# Reading a nanobody interface, substitution by substitution

The target is a TonB C-terminal domain-containing protein from a marine metagenome.

Target sequence: MLNVRKFSIIKTSLFFLVFIPSLIKPQQRSFKDDKGIYLACEKMPEIKGGLKTIASMIKYPPKAKKEKVQGMVYVQFIVDEKGKVSSEKVIRSLGAGCDEEALRVVSGLKIKPGYDKGVPVKVKMTLPFRFKL

Starting nanobody, numbered sequentially rather than by an antibody scheme: QVQLVESGGGLVQAGGSLRLSCVVSGSILSVIITGWYRQAPGKQRELVAAINRKGEIFYVDSVKGRFTISKDNAKKTVYLQMNSLKPEDTADYFCNLYSDDWVLPHVWGQGTQVTVSS

Every structure and binding outcome here comes from prediction, and none has been measured.

## The CDR2 and CDR3 loops

Step 1 makes Asn52→Thr + Tyr59→Thr in the binder's CDR2, and the variant is predicted to bind more loosely than its parent, the starting nanobody. Neither molecule settles into a reliable pose on the target, so there are no contacts to explain the difference. The parent, which always means the best design so far, stays unchanged.

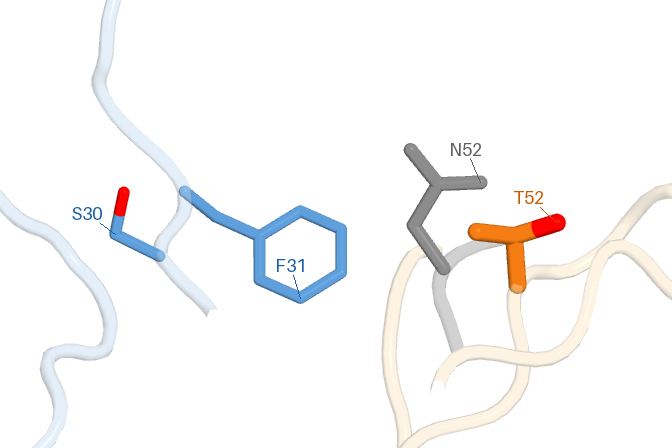
Asn52→Thr near target Ser30 and Phe31, with the old side chain in gray, the new one in orange and target residues in blue. The close-ups each come from a single predicted structure, whose polar contacts are dashed; the text counts only contacts that most of the models share.

In step 2, the Glu56→Asp + Leu104→Pro + Pro105→Gly variant is expected to bind more strongly than the parent. A credible pose now appears. In CDR3, Pro104 rests against target Ile91, and its backbone hydrogen-bonds to target Thr126. Gly105 only grazes that threonine, while Asp56 in CDR2 brushes target Gln28 and Ser30.

Proline restricts the backbone and glycine frees it, so moving the proline along by one position may let the loop turn in a way that fits the target. The substitutions arrive together, however, and none can take the credit alone. All three are carried forward.

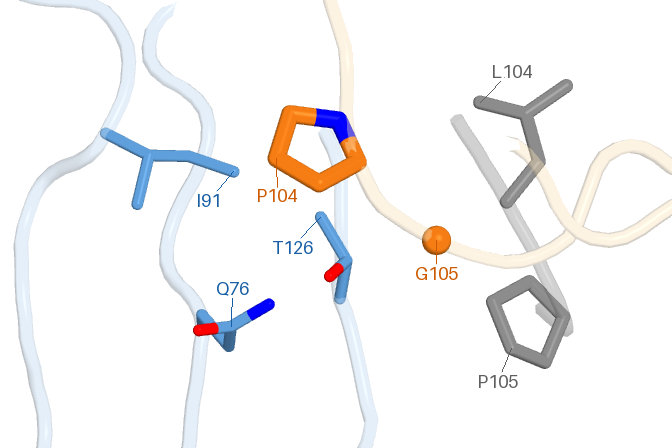
Leu104→Pro + Pro105→Gly near target Gln76, Ile91 and Thr126, with the old binder laid onto the new pose.

For step 3, Tyr59→Lys + Tyr98→Leu + Pro104→Ser, predicted affinity is lower than the parent's. In the parent, the Tyr59 backbone hydrogen-bonds to target Gln27, Tyr98 lies against target Leu39, and Pro104 meets target Ile91 and Thr126. The variant has no dependable pose at all. Replacing both rings in CDR3 plausibly costs packing and loop shape, though the new lysine could also contribute. The parent is retained.

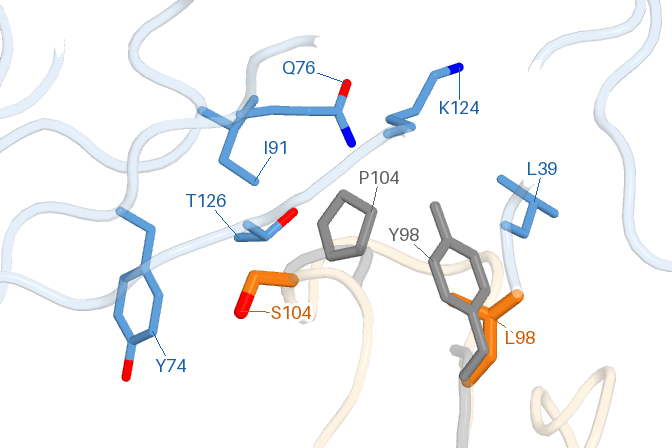
Pro104→Ser + Tyr98→Leu laid onto the parent's pose, with target Leu39, Tyr74, Ile91 and Thr126 among the residues drawn.

## CDR2 beside target Phe31

Step 4 brings Lys54→Arg + Ile57→Thr + Phe58→Arg, and computed affinity improves. The binder's Phe58 lies against target Gln27, Phe31 and Glu42, but cannot answer the glutamate's charge. Arg58 keeps the contact with Phe31 and forms salt bridges to target Glu42 and Asp116, despite the nearby positive charge of target Lys117. Arginine suits such a mixed site because it carries a charged tip on a hydrocarbon stem. Position 54 has no lasting contact before or after, and position 57 trades a light touch on target Gln27 and Gln28 for one on Phe31.

The pose also shifts. Binder Tyr37 gains a hydrogen bond to the backbone of target Cys41, Pro104 takes over from Val103 against target Tyr74, and binder Gln44 lets go of target Met44 and Lys112. The salt bridges are an attractive explanation for the gain, but this step does not isolate them. The variant becomes the parent.

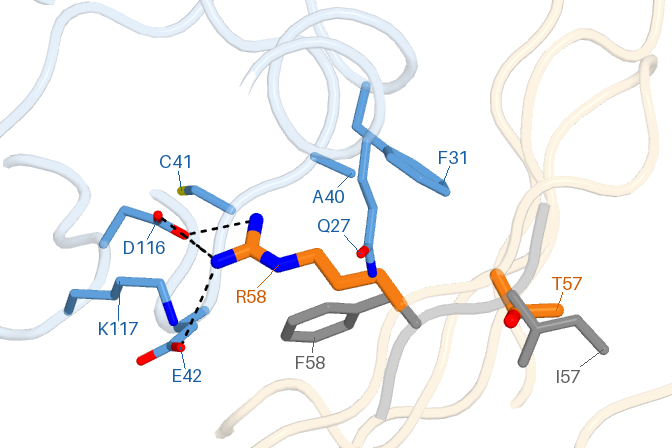
Phe58→Arg + Ile57→Thr among target residues including Gln27, Phe31, Glu42, Asp116 and Lys117.

## CDR3 and its neighbours, from target Arg92 to Leu39

In step 5, modelling suggests that Asp101→Leu leaves recognition of the target about the same. Both residues hydrogen-bond to target Arg92 through their own backbone, a bond that needs no particular side chain. An aspartate near an arginine invites the assumption of a salt bridge, but none is seen here, and the charge appears dispensable. The parent keeps Asp101.

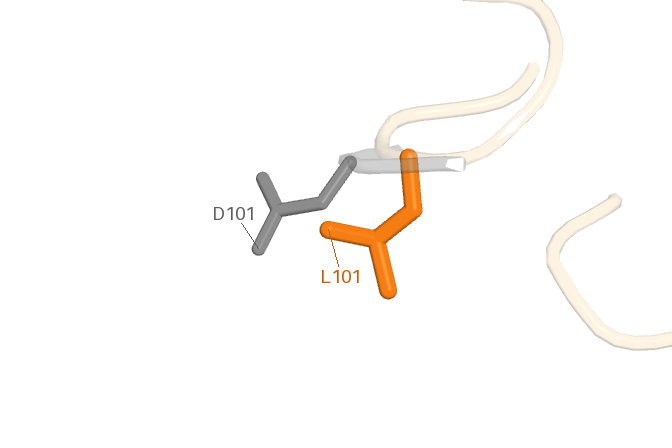
Asp101→Leu, with no target residue close enough to be drawn.

Step 6 is Tyr98→Phe, which in silico should leave affinity essentially unaltered. Phe98 retains the contact with target Leu39 and also reaches target Ala40 and Met44. Elsewhere, binder His106 picks up target Met125, while binder Gln44 loses target Glu46. The tyrosine hydroxyl seems unnecessary, and the added contacts bring no clear benefit. Tyr98 stays.

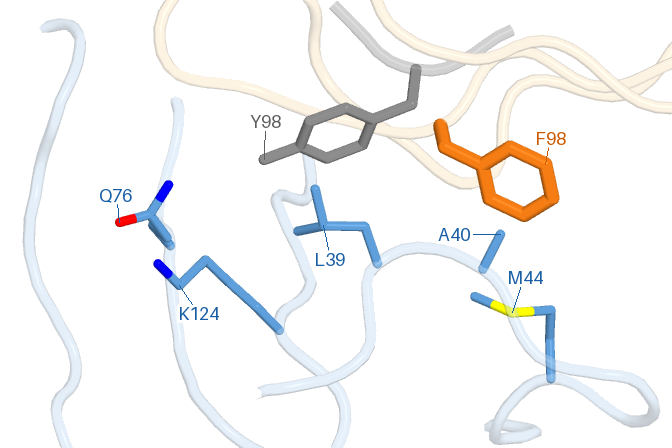
Tyr98→Phe with target Leu39, Ala40, Met44, Gln76 and Lys124.

With Asn52→Lys + Trp102→Tyr + Pro104→Leu in step 7, the binder is predicted to hold the target more loosely. Lys52 sits against target Phe31 as the asparagine does, so the visible losses are in CDR3. Position 102 gives up its backbone hydrogen bond to target Arg92 and merely skims target Ile91. Pro104 nestles against target Tyr74, Ile91 and Thr126, whereas Leu104 hardly reaches Thr126. The loop probably sits less well, although the cause cannot be assigned to one substitution. None is kept.

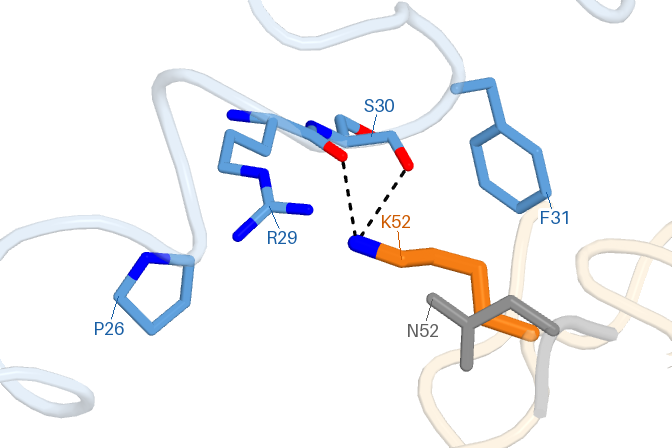
Asn52→Lys beside target Pro26, Arg29, Ser30 and Phe31.

The Pro104→Met variant of step 8 is expected to bind on a par with the parent. Methionine keeps the contact with target Tyr74 but loses those with Ile91 and Thr126. Because this substitution comes alone, it shows that proline is not strictly required in this parent. A nonpolar side chain that actually reaches the tyrosine ring may be enough. Pro104 remains.

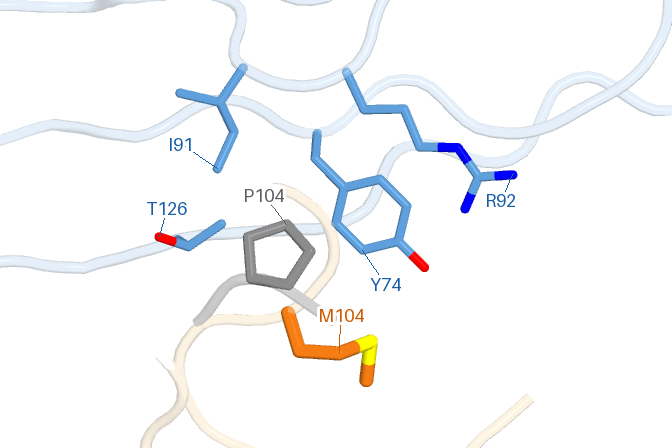
Pro104→Met with target Tyr74, Ile91, Arg92 and Thr126.

## Around target Phe31, Glu42 and Asp116

For step 9, Arg58→Tyr + Pro104→Thr, predicted affinity is far lower than the parent's. Tyr58 lies against target Gln27 and Phe31 and hydrogen-bonds to target Glu42 and Lys117, but a neutral side chain cannot preserve the salt bridges. Thr104 loses target Tyr74 and Ile91 and makes only glancing contact with Thr126. Both loops give something up, so either substitution could contribute, and both are dropped.

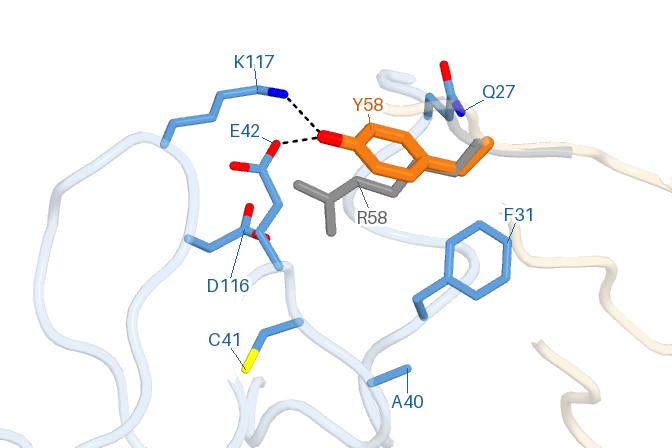
Arg58→Tyr among target residues including Gln27, Phe31, Glu42, Asp116 and Lys117.

Step 10 makes Arg58→Lys alone, and computed affinity worsens sharply. Lysine retains the positive charge, the contact with target Phe31 and the salt bridge to Asp116. The bridge to target Glu42 disappears, and the pose shifts.

Charge alone is evidently not enough. The likely reason is geometric: arginine's broad, flat guanidinium group can engage both carboxylates at once, whereas lysine has a shorter reach and a compact tip. Even a substitution usually called conservative can be costly, and the parent keeps Arg58.

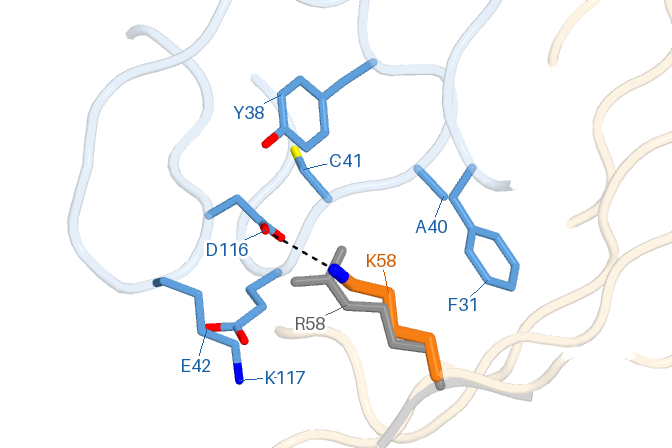
Arg58→Lys among target residues including Phe31, Glu42, Asp116 and Lys117.

In step 11, modelling suggests that Ala50→Trp + Arg58→Val + Tyr98→Met severely hinders recognition. In the parent, Ala50 and Arg58 both touch target Phe31, and Tyr98 touches target Leu39. The variant cannot be placed with confidence. Valine cannot form the arginine's salt bridges, and tryptophan may crowd a space that fits alanine, but without a pose these remain inferences. The parent stands.

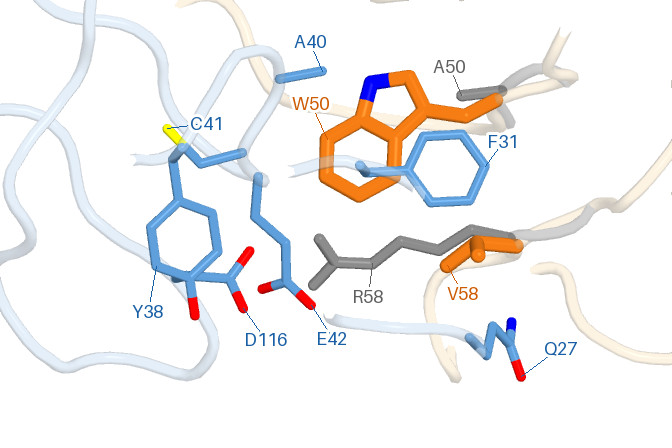
Arg58→Val + Ala50→Trp laid onto the parent's pose, with target Phe31, Glu42 and Asp116 among the residues drawn.

Step 12, Ile33→Val + Asp56→Gly + Pro104→Arg, should lower affinity in silico. Ile33 in CDR1 spans target Phe31, Leu39 and Ala40, while the shorter valine reaches only Phe31. Gly56 loses the aspartate's contact with target Ser30 and just brushes Phe31. Arg104 replaces the proline's packing with a backbone hydrogen bond to target Thr126. Binder His106 gains target Leu39, but Tyr37 loses its bond to target Cys41. Thinner packing across the loops may explain the result, and the variant is set aside.

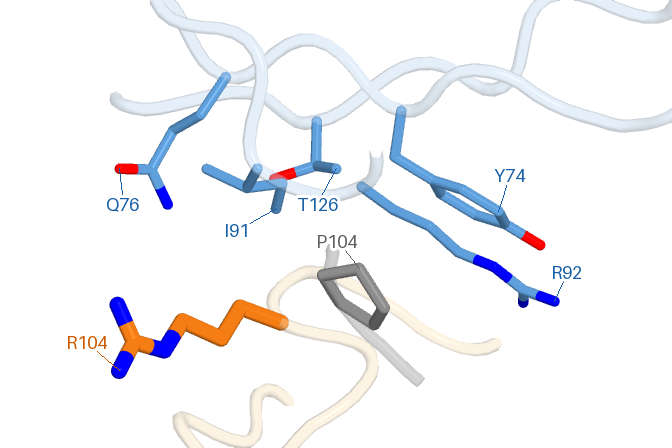
Pro104→Arg with target Tyr74, Gln76, Ile91, Arg92 and Thr126.

## The CDR3 turn beside target Tyr74 and Arg92

With Asp101→Gly in step 13, the binder is predicted to hold the target more tightly. The contacts do not explain this, since the backbone hydrogen bond to target Arg92 fades to a light touch. Leucine also removes the charge here without any gain, so charge loss is an unlikely explanation. Glycine may instead permit a backbone shape that is awkward for both larger residues. Gly101 is carried forward.

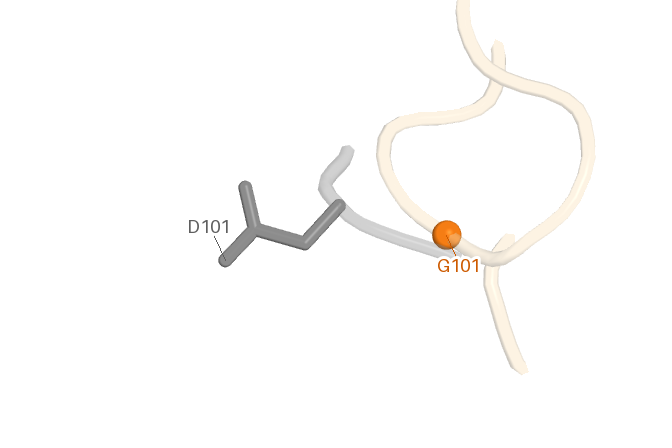
Asp101→Gly, with no target residue near enough to appear.

In step 14, the Ser30→Asn + Val103→Pro variant of the binder is expected to bind more strongly than the parent. Binder position 30 makes no persistent contact in either form, and Pro103 gives up the valine's faint contacts with target Tyr74 and Arg92. The neighbours rearrange: Trp102 now lies against target Tyr74 and loses its backbone bond to Arg92, while Pro104 leaves target Thr126. The new proline may act indirectly by shaping the loop, though a contribution from Asn30 cannot be excluded. Both enter the parent.

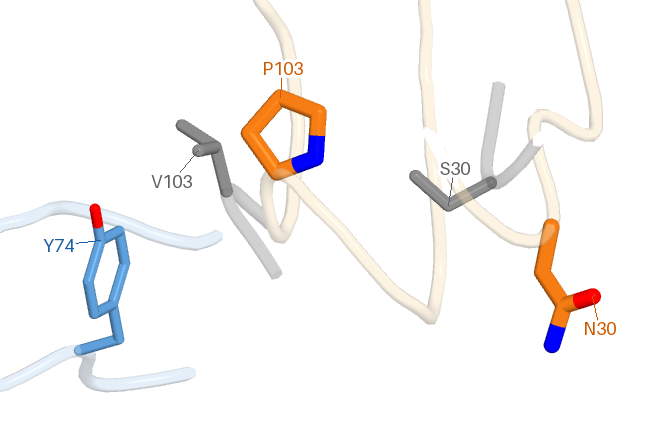
The binder substitutions Val103→Pro + Ser30→Asn, with target Tyr74.

## The surface from target Ser30 to Ala40

For step 15, Asn52→Trp + Trp102→Val, predicted affinity is lower than the parent's. Trp52 preserves the asparagine's hydrogen bond to the target Ser30 backbone and its contact with Phe31, and adds packing against target Arg29 and Ser30. Val102, however, loses target Tyr74.

Elsewhere, binder Pro103 meets target Tyr74 and Pro104 regains target Thr126, but Ile33 loses target Leu39 and Ala40, and Leu47 moves from target Cys41 to Phe31. The bulk at 52 may disturb nearby packing, the ring at 102 may be missed, or both. Neither substitution is kept.

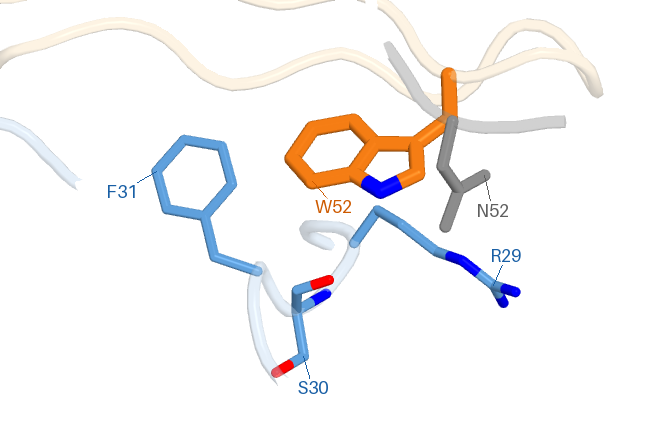
Asn52→Trp beside target Arg29, Ser30 and Phe31.

Step 16 makes Ile33→Ala, and computed affinity worsens greatly. Alanine still touches target Phe31 but, like valine, falls short of Leu39 and Ala40. The effect spreads: binder Asn52 loses target Ser30 and Phe31, and Leu47 loses target Cys41. New framework contacts, from Gln44 to target Met44 and Lys112 and from Arg45 to target Glu46, do not compensate. Isoleucine probably fills a hydrophobic space that helps seat the surrounding residues, and it is retained.

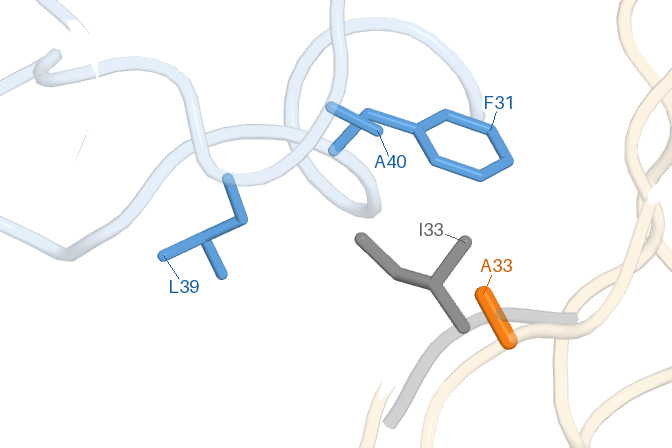
Ile33→Ala with target Phe31, Leu39 and Ala40.

## The whole interface

The best design overall comes from step 14. It has a confidently modelled interface and is predicted to bind far better than the starting nanobody. It carries Ser30→Asn + Lys54→Arg + Glu56→Asp + Ile57→Thr + Phe58→Arg + Asp101→Gly + Val103→Pro + Leu104→Pro + Pro105→Gly.

Final sequence: QVQLVESGGGLVQAGGSLRLSCVVSGSILNVIITGWYRQAPGKQRELVAAINRRGDTRYVDSVKGRFTISKDNAKKTVYLQMNSLKPEDTADYFCNLYSDGWPPGHVWGQGTQVTVSS

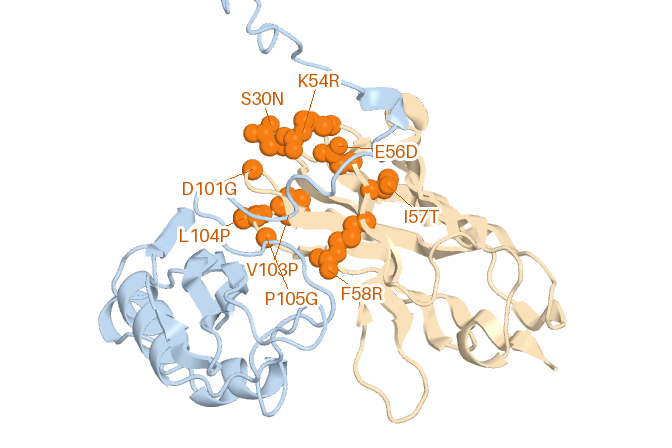
The whole final complex, with the target in pale blue, the binder in pale orange and side chains that differ from the start as orange spheres.

The predictions favor, most clearly, arginine at binder position 58 to bridge target Glu42 and Asp116, and isoleucine at 33 to cover target Phe31, Leu39 and Ala40. Around them, small Ala50 and polar Asn52 meet target Phe31, and an aromatic ring at 98, either tyrosine or phenylalanine, lies on target Leu39. Binder Tyr37, Gln44, Leu47 and His106 line the target stretch from Leu39 to Glu46, although no step tests them.

In CDR3, the predictions favor glycine at 101, whose backbone bonds to target Arg92 in the final model. They also favor a proline-containing turn that presents Trp102 and Pro104 to target Tyr74, with methionine tolerated at 104 in an earlier parent.

They argue most firmly against lysine at 58 and alanine at 33. Replacing Asn52 or Trp102, enlarging Ala50, or putting a polar residue at 104 also looks unfavorable, but that evidence comes only from combined substitutions.